Tuning a nanobody against CsgC

Our target is the curli assembly protein CsgC from Aureimonas.

Here is the target sequence: MRFAAASCLVGALLMGGPVHAQDAPMAIASIVVEPGAGTVRLTGRALGLSNGHVEARMMIEKSGPSGRTSTTQGGEFELSVGQDAVVATVGLSLSPGDKLDVDLVLTNGEREISRSRLNVGS

And here is the starting nanobody, numbered straight along its chain: DVQLQASGGGSVQAGGSLRLSCVASQNISNFFSLGWYRQVPGSQRERVALINDGTISYAGSVEGRFTISRDNAKNSIYLQMNNLKPEDSAVYYCRALGRERYWGQGTQVTVSS

Here is the predicted structure of the unmutated complex.
Amino acid sequence: MRFAAASCLVGALLMGGPVHAQDAPMAIASIVVEPGAGTVRLTGRALGLSNGHVEARMMIEKSGPSGRTSTTQGGEFELSVGQDAVVATVGLSLSPGDKLDVDLVLTNGEREISRSRLNVGS
Amino acid sequence: DVQLQASGGGSVQAGGSLRLSCVASQNISNFFSLGWYRQVPGSQRERVALINDGTISYAGSVEGRFTISRDNAKNSIYLQMNNLKPEDSAVYYCRALGRERYWGQGTQVTVSS
Repeated sequence: MRFAAASCLVGALLMGGPVHAQDAPMAIASIVVEPGAGTVRLTGRALGLSNGHVEARMMIEKSGPSGRTSTTQGGEFELSVGQDAVVATVGLSLSPGDKLDVDLVLTNGEREISRSRLNVGS
Repeated sequence: DVQLQASGGGSVQAGGSLRLSCVASQNISNFFSLGWYRQVPGSQRERVALINDGTISYAGSVEGRFTISRDNAKNSIYLQMNNLKPEDSAVYYCRALGRERYWGQGTQVTVSS
């Protein structure tokens, strides 16, 4: 016999299912790539999902026929809910045969809150 | 492999002043954020003052009383603390952010009433 009213209420209170598994991240990392003539511009972005302090590091490794380069750009930011902030901008030459590995990490204190990675081969 | 050596802490009466120093083992121009944090036992570290890519900011509780500065030639950052209050008592840590995050060892500041 299904006495759905009581069972539904007990089920909702237990909320152990996929609807209620984890907290949303404080911010979301993304990387935008803008090609140019023999160049690329990389823009790291952070979208705030709650108010708070965010540390950003965009780590770039380029390798190819012209050798290897490594660069890191970033900063610290106070984000508001719904704010889409530019947290790093890097321009690089990019020739046929070059590879880019781009890694944008957002942290709060010691805690990683979001990461975005991009690999570009040519 | 980056070392930050903080110093200048001590005991002082309320209303007094202290100047903290932090010397880095690398050129501090390599970092995009430099700052001072503090921690009272049992609490999380609190941001006190930052130089973030040239922009200076302070926690509201210390604004107007504390001044962060840097000397690139000496690979050092400083925290001048004036009009100290008992609630400023904490271990103070310098921090550098670049490719990696680096912390100093800390220096104790104790302000008695």

Every structure and outcome we will see is a computer prediction, and none has been confirmed by experiment.

We begin with D53L, in the binder's CDR2, where Asp53 has no steady contact with the target. Modeling suggests that the binder gains affinity, so this becomes the current lead. Leu53 just brushes the target's Gly74, Gly75 and Phe77. Glycines leave their backbone exposed, and a nonpolar side chain probably suits that surface better than a charged one.

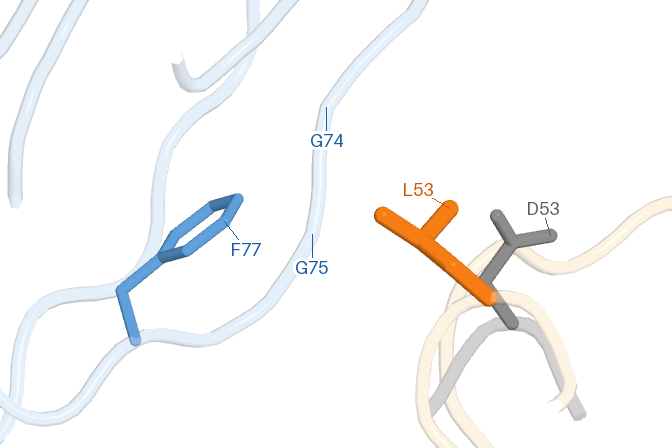
D53L beside the target's Gly74, Gly75 and Phe77, with the old side chain gray, the new one orange and target residues blue. These views use one predicted model apiece and draw its polar contacts as dashes; the description keeps to bonds found in a majority of the models.

Next is F32R, in CDR1. The binder's Phe32 lies against the target strand from Thr72 to Gly75. Per the model, affinity probably falls sharply. No reliable pose emerges, so we can only infer the cause: arginine brings a charge to a snug packing site, near the target's own positive Arg57.

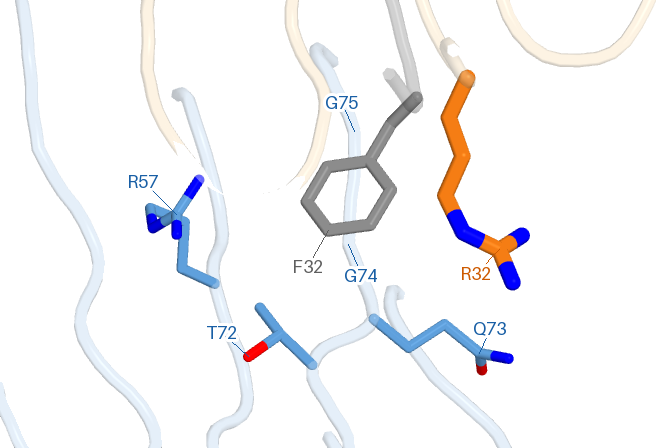
F32R with the target's Arg57 and Thr72 through Gly75.

Now take F32R+R99Y. Besides Phe32, this replaces Arg99 in CDR3, which packs against the target's Met59 and Thr72, forms a salt bridge with Glu61, and hydrogen-bonds to Thr72 and, through its backbone, to Arg57. The pair is predicted to be strongly affinity-reducing, and the model cannot place it with confidence. F32R does that alone, so we learn only that tyrosine fails to rescue it.

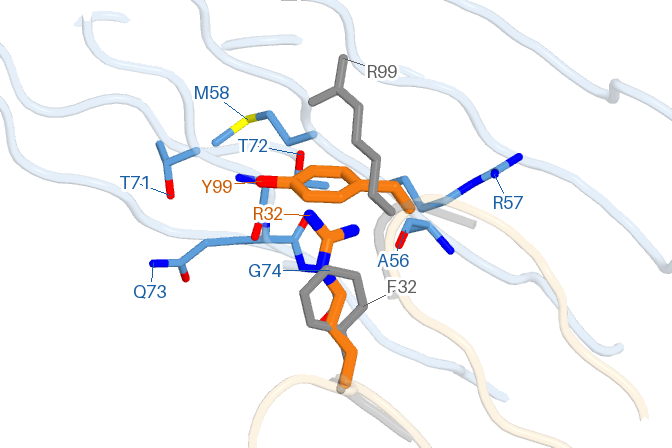
F32R+R99Y laid onto the earlier design's pose, with the target's Ala56 through Met58 and Thr71 through Gly74.

The next step is L50M, in CDR2, where the binder's Leu50 rests on the target's Glu76. We can classify this mutation as affinity-neutral in the model, and the current lead stays. Met50 rests on the same glutamate, so a similarly sized nonpolar chain seems to do the same job.

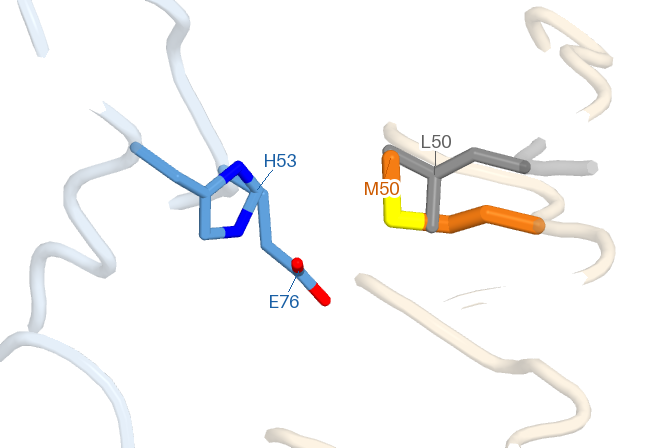
L50M with the target's His53 and Glu76.

We turn to R101D, in CDR3. The binder's Arg101 forms salt bridges with the target's Glu55 and Glu110 and hydrogen-bonds to Thr107 and the Gly109 backbone, but it also sits near the like-charged Arg57. Predicted affinity is compromised. Asp101 gives up those bonds and puts a negative charge beside the target's Glu55, probably swapping attraction for repulsion.

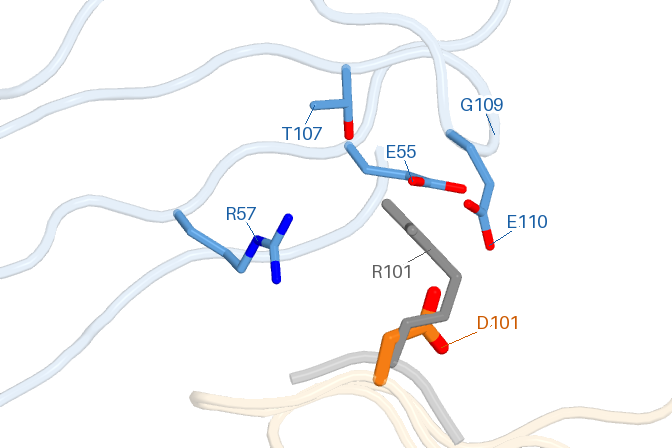
R101D with the target's Glu55, Arg57, Thr107, Gly109 and Glu110.

At the same position, R101F replaces that salt-bridging arginine with an uncharged ring. Modeling suggests a gain in affinity, and we carry it forward alongside D53L. Phe101 packs against the target's Glu55, Arg57 and Glu110, and the binder's Trp103 now packs on Glu110 too. Notice that this patch holds both signs of charge. A flat ring can presumably lie across those side chains without repelling any of them.

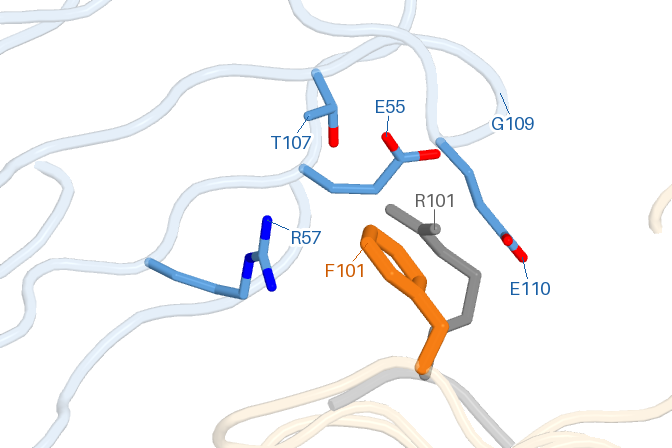
R101F with the target's Glu55, Arg57, Thr107, Gly109 and Glu110.

F101L then puts a smaller nonpolar group where the ring covers the target's Glu55, Arg57 and Glu110. Per the model, this probably lowers affinity. Leu101 only grazes Arg57 and Glu110. The binder's Leu97 picks up the target's Gly75, but its Trp103 and Arg99 stop packing on Glu110 and Thr72, respectively. Being hydrophobic is apparently not enough; the breadth of the ring seems to matter.

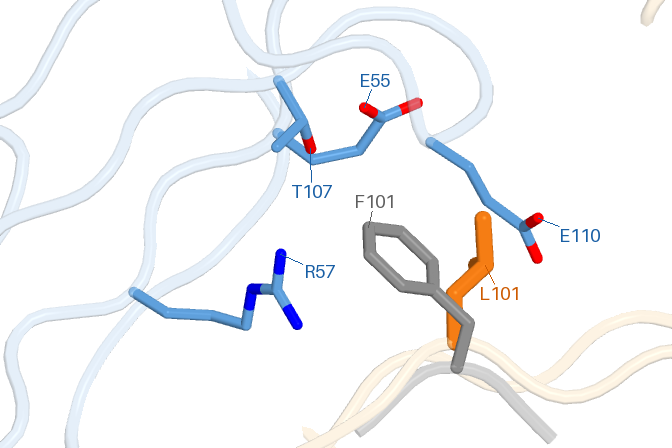
F101L with the target's Glu55, Arg57, Thr107 and Glu110.

F32Y+F101A alters both the binder ring on the target's Thr72 to Gly75 and the one on its charged patch. In the modeled complex, this is a strongly affinity-reducing change, with no dependable pose. Since leucine already seems too small at 101, alanine is a natural suspect, but we cannot separate it from the hydroxyl added at 32.

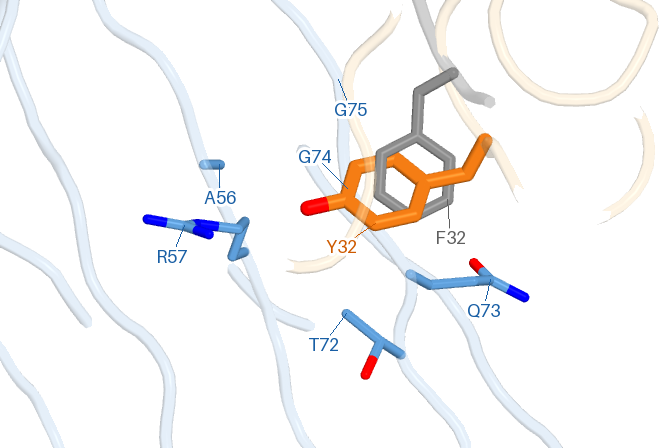
The F32Y mutation with the target's Ala56, Arg57 and Thr72 through Gly75.

Back in CDR2, we have L53F. In the current lead, Leu53 packs on the target's Gly75. The model classifies this mutation as affinity-reducing. Phe53 sits on Gly74 instead, and the binder's Arg99 loses its packing on Thr72. The larger, stiffer side chain may simply fit this spot less well.

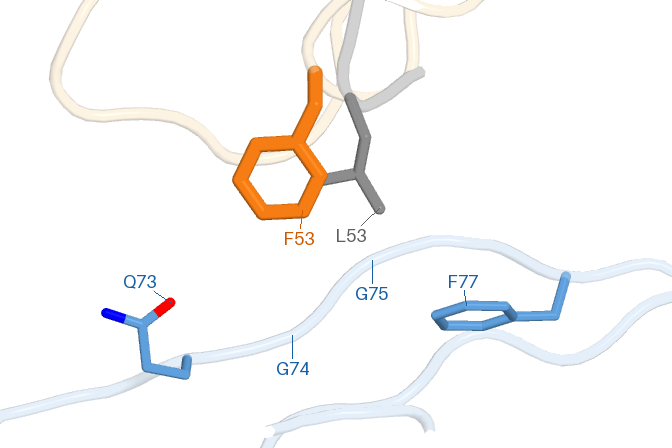
L53F with the target's Gln73, Gly74, Gly75 and Phe77.

R99I replaces the binder arginine that reaches the target's Met59, Glu61 and Thr72 while its backbone bonds to Arg57. Affinity, as predicted, is compromised. Ile99 keeps only the backbone bond, which needs no particular side chain. Isoleucine likely lacks both the reach for the packing and the charge for Glu61.

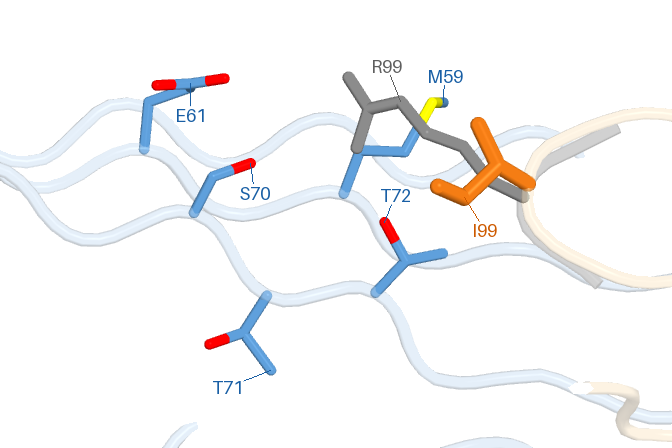
R99I with the target's Met59, Glu61 and Ser70 through Thr72.

Consider R95N+F101R, both in CDR3. The binder's Arg95 makes a salt bridge with the target's Glu76, and Phe101 covers the charged patch. Modeling suggests a large loss of affinity. Asn95 finds no steady partner, Arg101 pairs with the target's Glu55 and Glu76, and the binder's Arg99 loses Glu61 and its packing on Met59 and Thr72. We have already seen Arg101 on this background at a more moderate cost, so losing Arg95 probably adds to the damage.

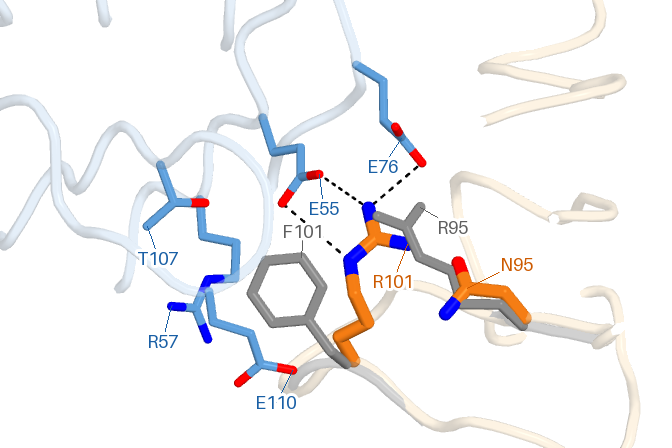
R95N+F101R with the target's Glu55, Arg57, Glu76, Thr107 and Glu110.

L53M+L97E changes two binder leucines: Leu53, on the target's Gly75, and Leu97 in CDR3, which nestles against Glu55, Arg57 and Glu76. Per the model, affinity probably drops steeply, and no convincing pose is found. A new negative charge between the target's glutamates is a plausible cause, though neither mutation is tested alone.

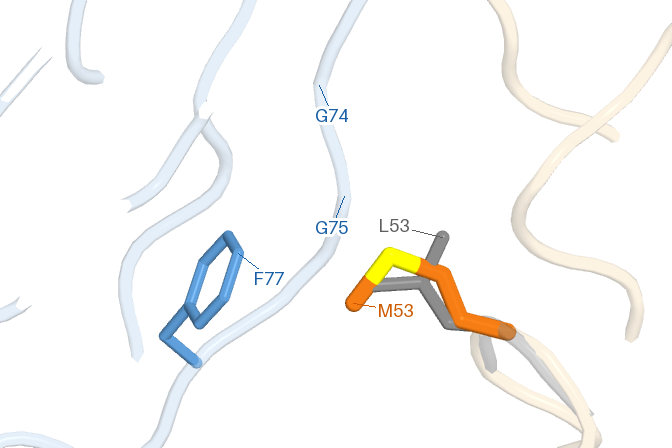
The L53M mutation laid onto the earlier design's pose, with the target's Gly74, Gly75 and Phe77.

R99L+F101H replaces the binder arginine paired with the target's Glu61 and the ring lying over Glu55, Arg57 and Glu110. This variant is predicted to be strongly affinity-reducing, and its position on the target is uncertain. Leucine cannot make a salt bridge, and histidine is smaller and more polar than phenylalanine, so either or both could be responsible.

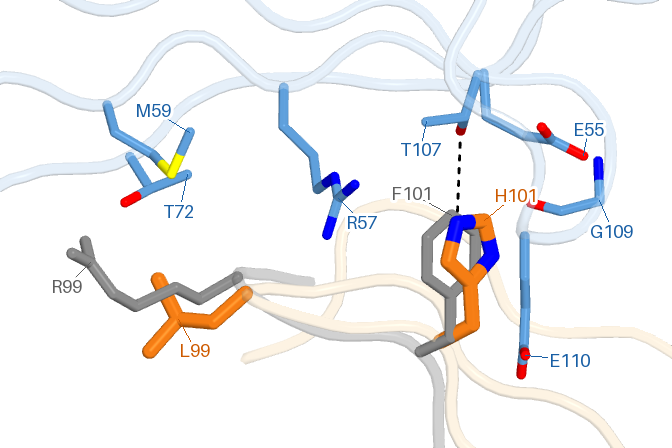
R99L+F101H with the target's Glu55, Arg57, Met59, Thr72, Thr107, Gly109 and Glu110.

With L50N we revisit the binder leucine resting on the target's Glu76. Its predicted classification is affinity-reducing. Asn50 does make a hydrogen bond to Glu76, but the binder's framework Arg47 loses its packing on His53 and its salt bridge with Glu78, and Phe32 slips off Thr72. The new bond apparently cannot replace the nonpolar support that leucine or methionine provides.

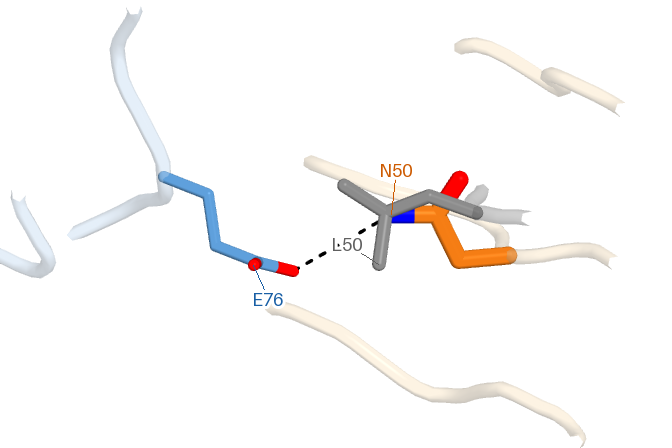
L50N with the target's Glu76.

L50I+G98P changes that same leucine on the target's Glu76, together with the binder's Gly98 in CDR3, which only skims Arg57. Predicted affinity is severely compromised, and the model settles on no clear pose. Proline could distort the loop between the binder's Leu97 and Arg99, or isoleucine's branching could fit poorly; this step cannot tell us which.

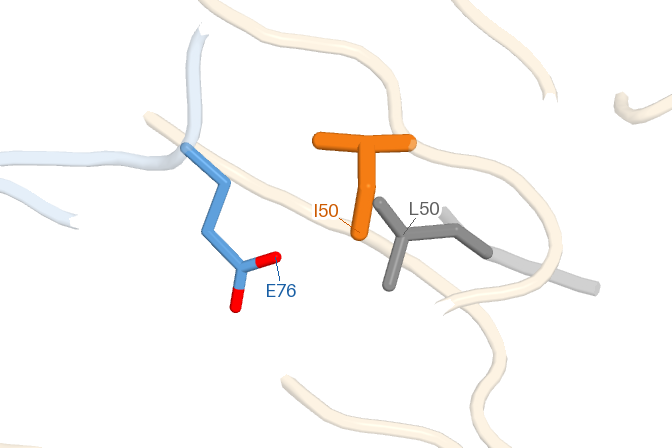
The L50I mutation with the target's Glu76.

Now for S33D+L53F. The binder's Ser33, in CDR1, packs against and hydrogen-bonds to the target's Glu76, while Leu53 sits on Gly75. Modeling suggests that the binder loses a great deal of affinity. The pose shifts, leaving Asp33 scarcely touching the target's Glu55 and Phe53 against Arg57 and Thr72 to Gly74. The binder's Asn52 also loses its bond to the Glu76 backbone. L53F alone costs less, so aspartate probably worsens matters by repelling Glu76.

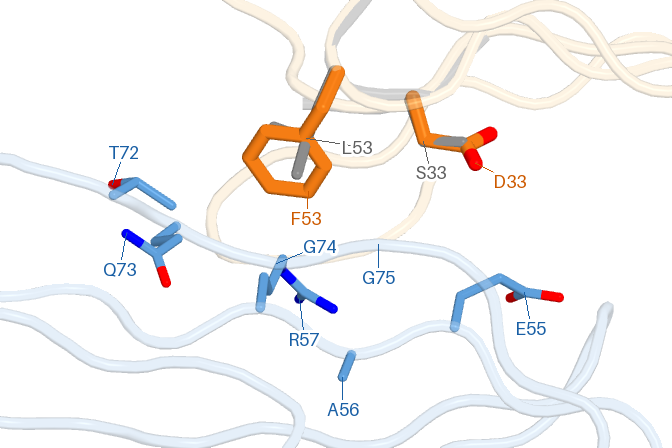
S33D+L53F, with the old binder laid onto the new pose, beside the target's Glu55 through Arg57 and Thr72 through Gly75.

L97W enlarges the binder leucine tucked against the target's Glu55, Arg57 and Glu76. Per the model, it probably lowers affinity a long way. There is no trustworthy pose to inspect, but tryptophan may be too bulky to let the surrounding surfaces meet.

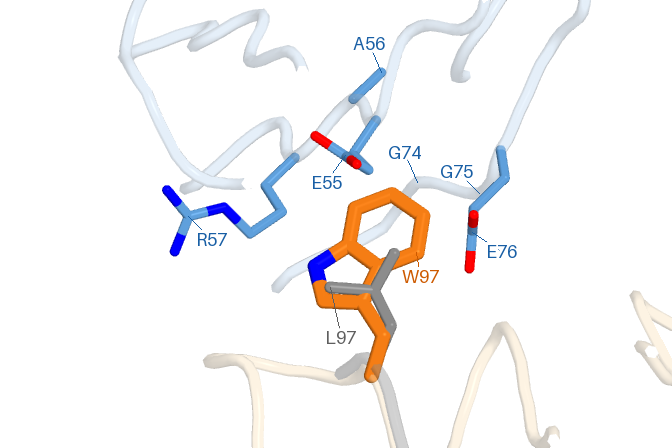
L97W laid onto the earlier design's pose, with the target's Glu55 through Arg57 and Gly74 through Glu76.

In F32L+N52S, the binder's Phe32 starts out on the target's Thr72 to Gly75, and Asn52 in CDR2 packs on Glu76 and bonds to its backbone. For the modeled complex, this is an affinity-enhancing change, and it becomes the current lead. Leu32 still covers Thr72 to Gly74, and Ser52 keeps the backbone bond. Yet the binder's Arg99 lets go of Thr72, and its Glu100 loses a salt bridge with Arg57. The contacts do not explain the gain, and neither mutation can take the credit alone.

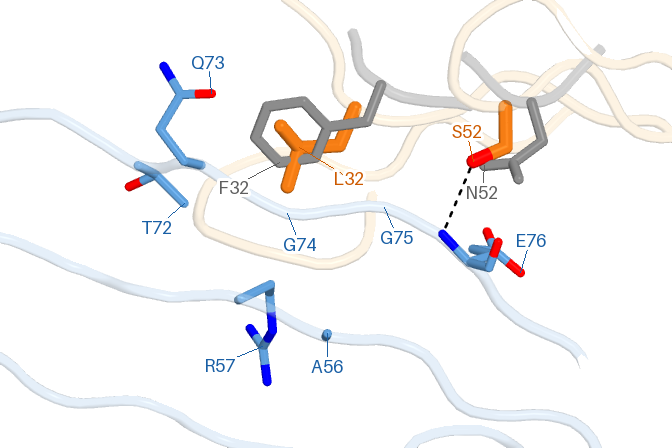
F32L+N52S with the target's Ala56, Arg57 and Thr72 through Glu76.

L97G removes the binder side chain that packs against the target's Glu55, Arg57 and Glu76. The model classifies it as strongly affinity-reducing. The pose shifts, and Gly97 merely grazes the target's Gly74 and Gly75. The binder's Ser33 trades its bond with Glu76 for one to that residue's backbone, while Leu32 comes off Thr72 and Leu53 off Gly75. Taken with the tryptophan result, this suggests a space that must be filled but not overfilled.

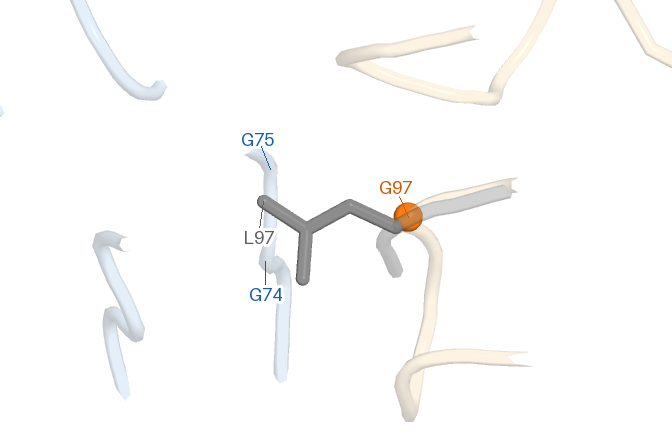
L97G, with the old binder laid onto the new pose, beside the target's Gly74 and Gly75.

The best design, then, carries F32L+N52S+D53L+R101F. It is predicted to bind far better than the starting nanobody, with a confidently modeled interface.

Here is its sequence: DVQLQASGGGSVQAGGSLRLSCVASQNISNFLSLGWYRQVPGSQRERVALISLGTISYAGSVEGRFTISRDNAKNSIYLQMNNLKPEDSAVYYCRALGREFYWGQGTQVTVSS

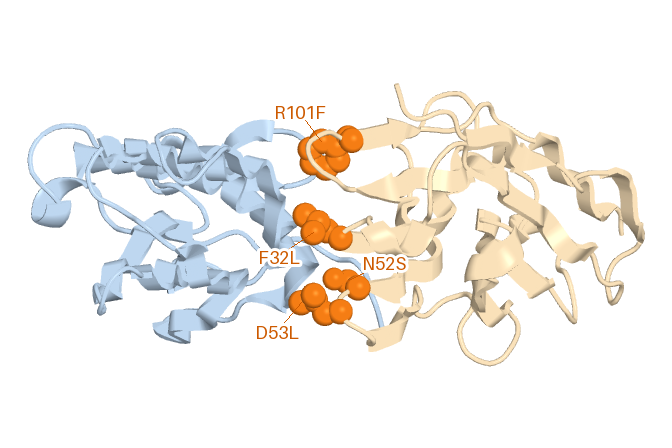
The final complex, with the target pale blue, the binder pale orange and side chains that differ from the start shown as orange spheres.

So what does CsgC want from a binder? The predictions favor a design built around the target's Glu76, with the binder's Ser33 hydrogen-bonding to it, Arg95 pairing with its charge, a small polar residue such as Ser52 holding its backbone, and leucine or methionine at 50 packing against it. Along the target's Thr72 to Phe77, they favor moderate nonpolar side chains: leucine at binder position 53 and, at least together with Ser52, at 32.

Over the target's Glu55, Arg57 and Glu110, the predictions favor leucine at binder position 97 and a broad, neutral phenylalanine at 101. Position 99 appears to need arginine's length and charge for the target's Met59 and Glu61. The binder's framework also takes part, with Arg47 on the target's His53 and Glu78 and Trp103 on Glu110, though neither is mutated here.

What the predictions disfavor in the binder is acidic side chains facing the target's glutamates, arginine at 32, asparagine at 50, phenylalanine at 53, and anything much larger or smaller than leucine at 97. On this charged surface, well-fitted packing can be worth more in the model than an extra salt bridge or hydrogen bond.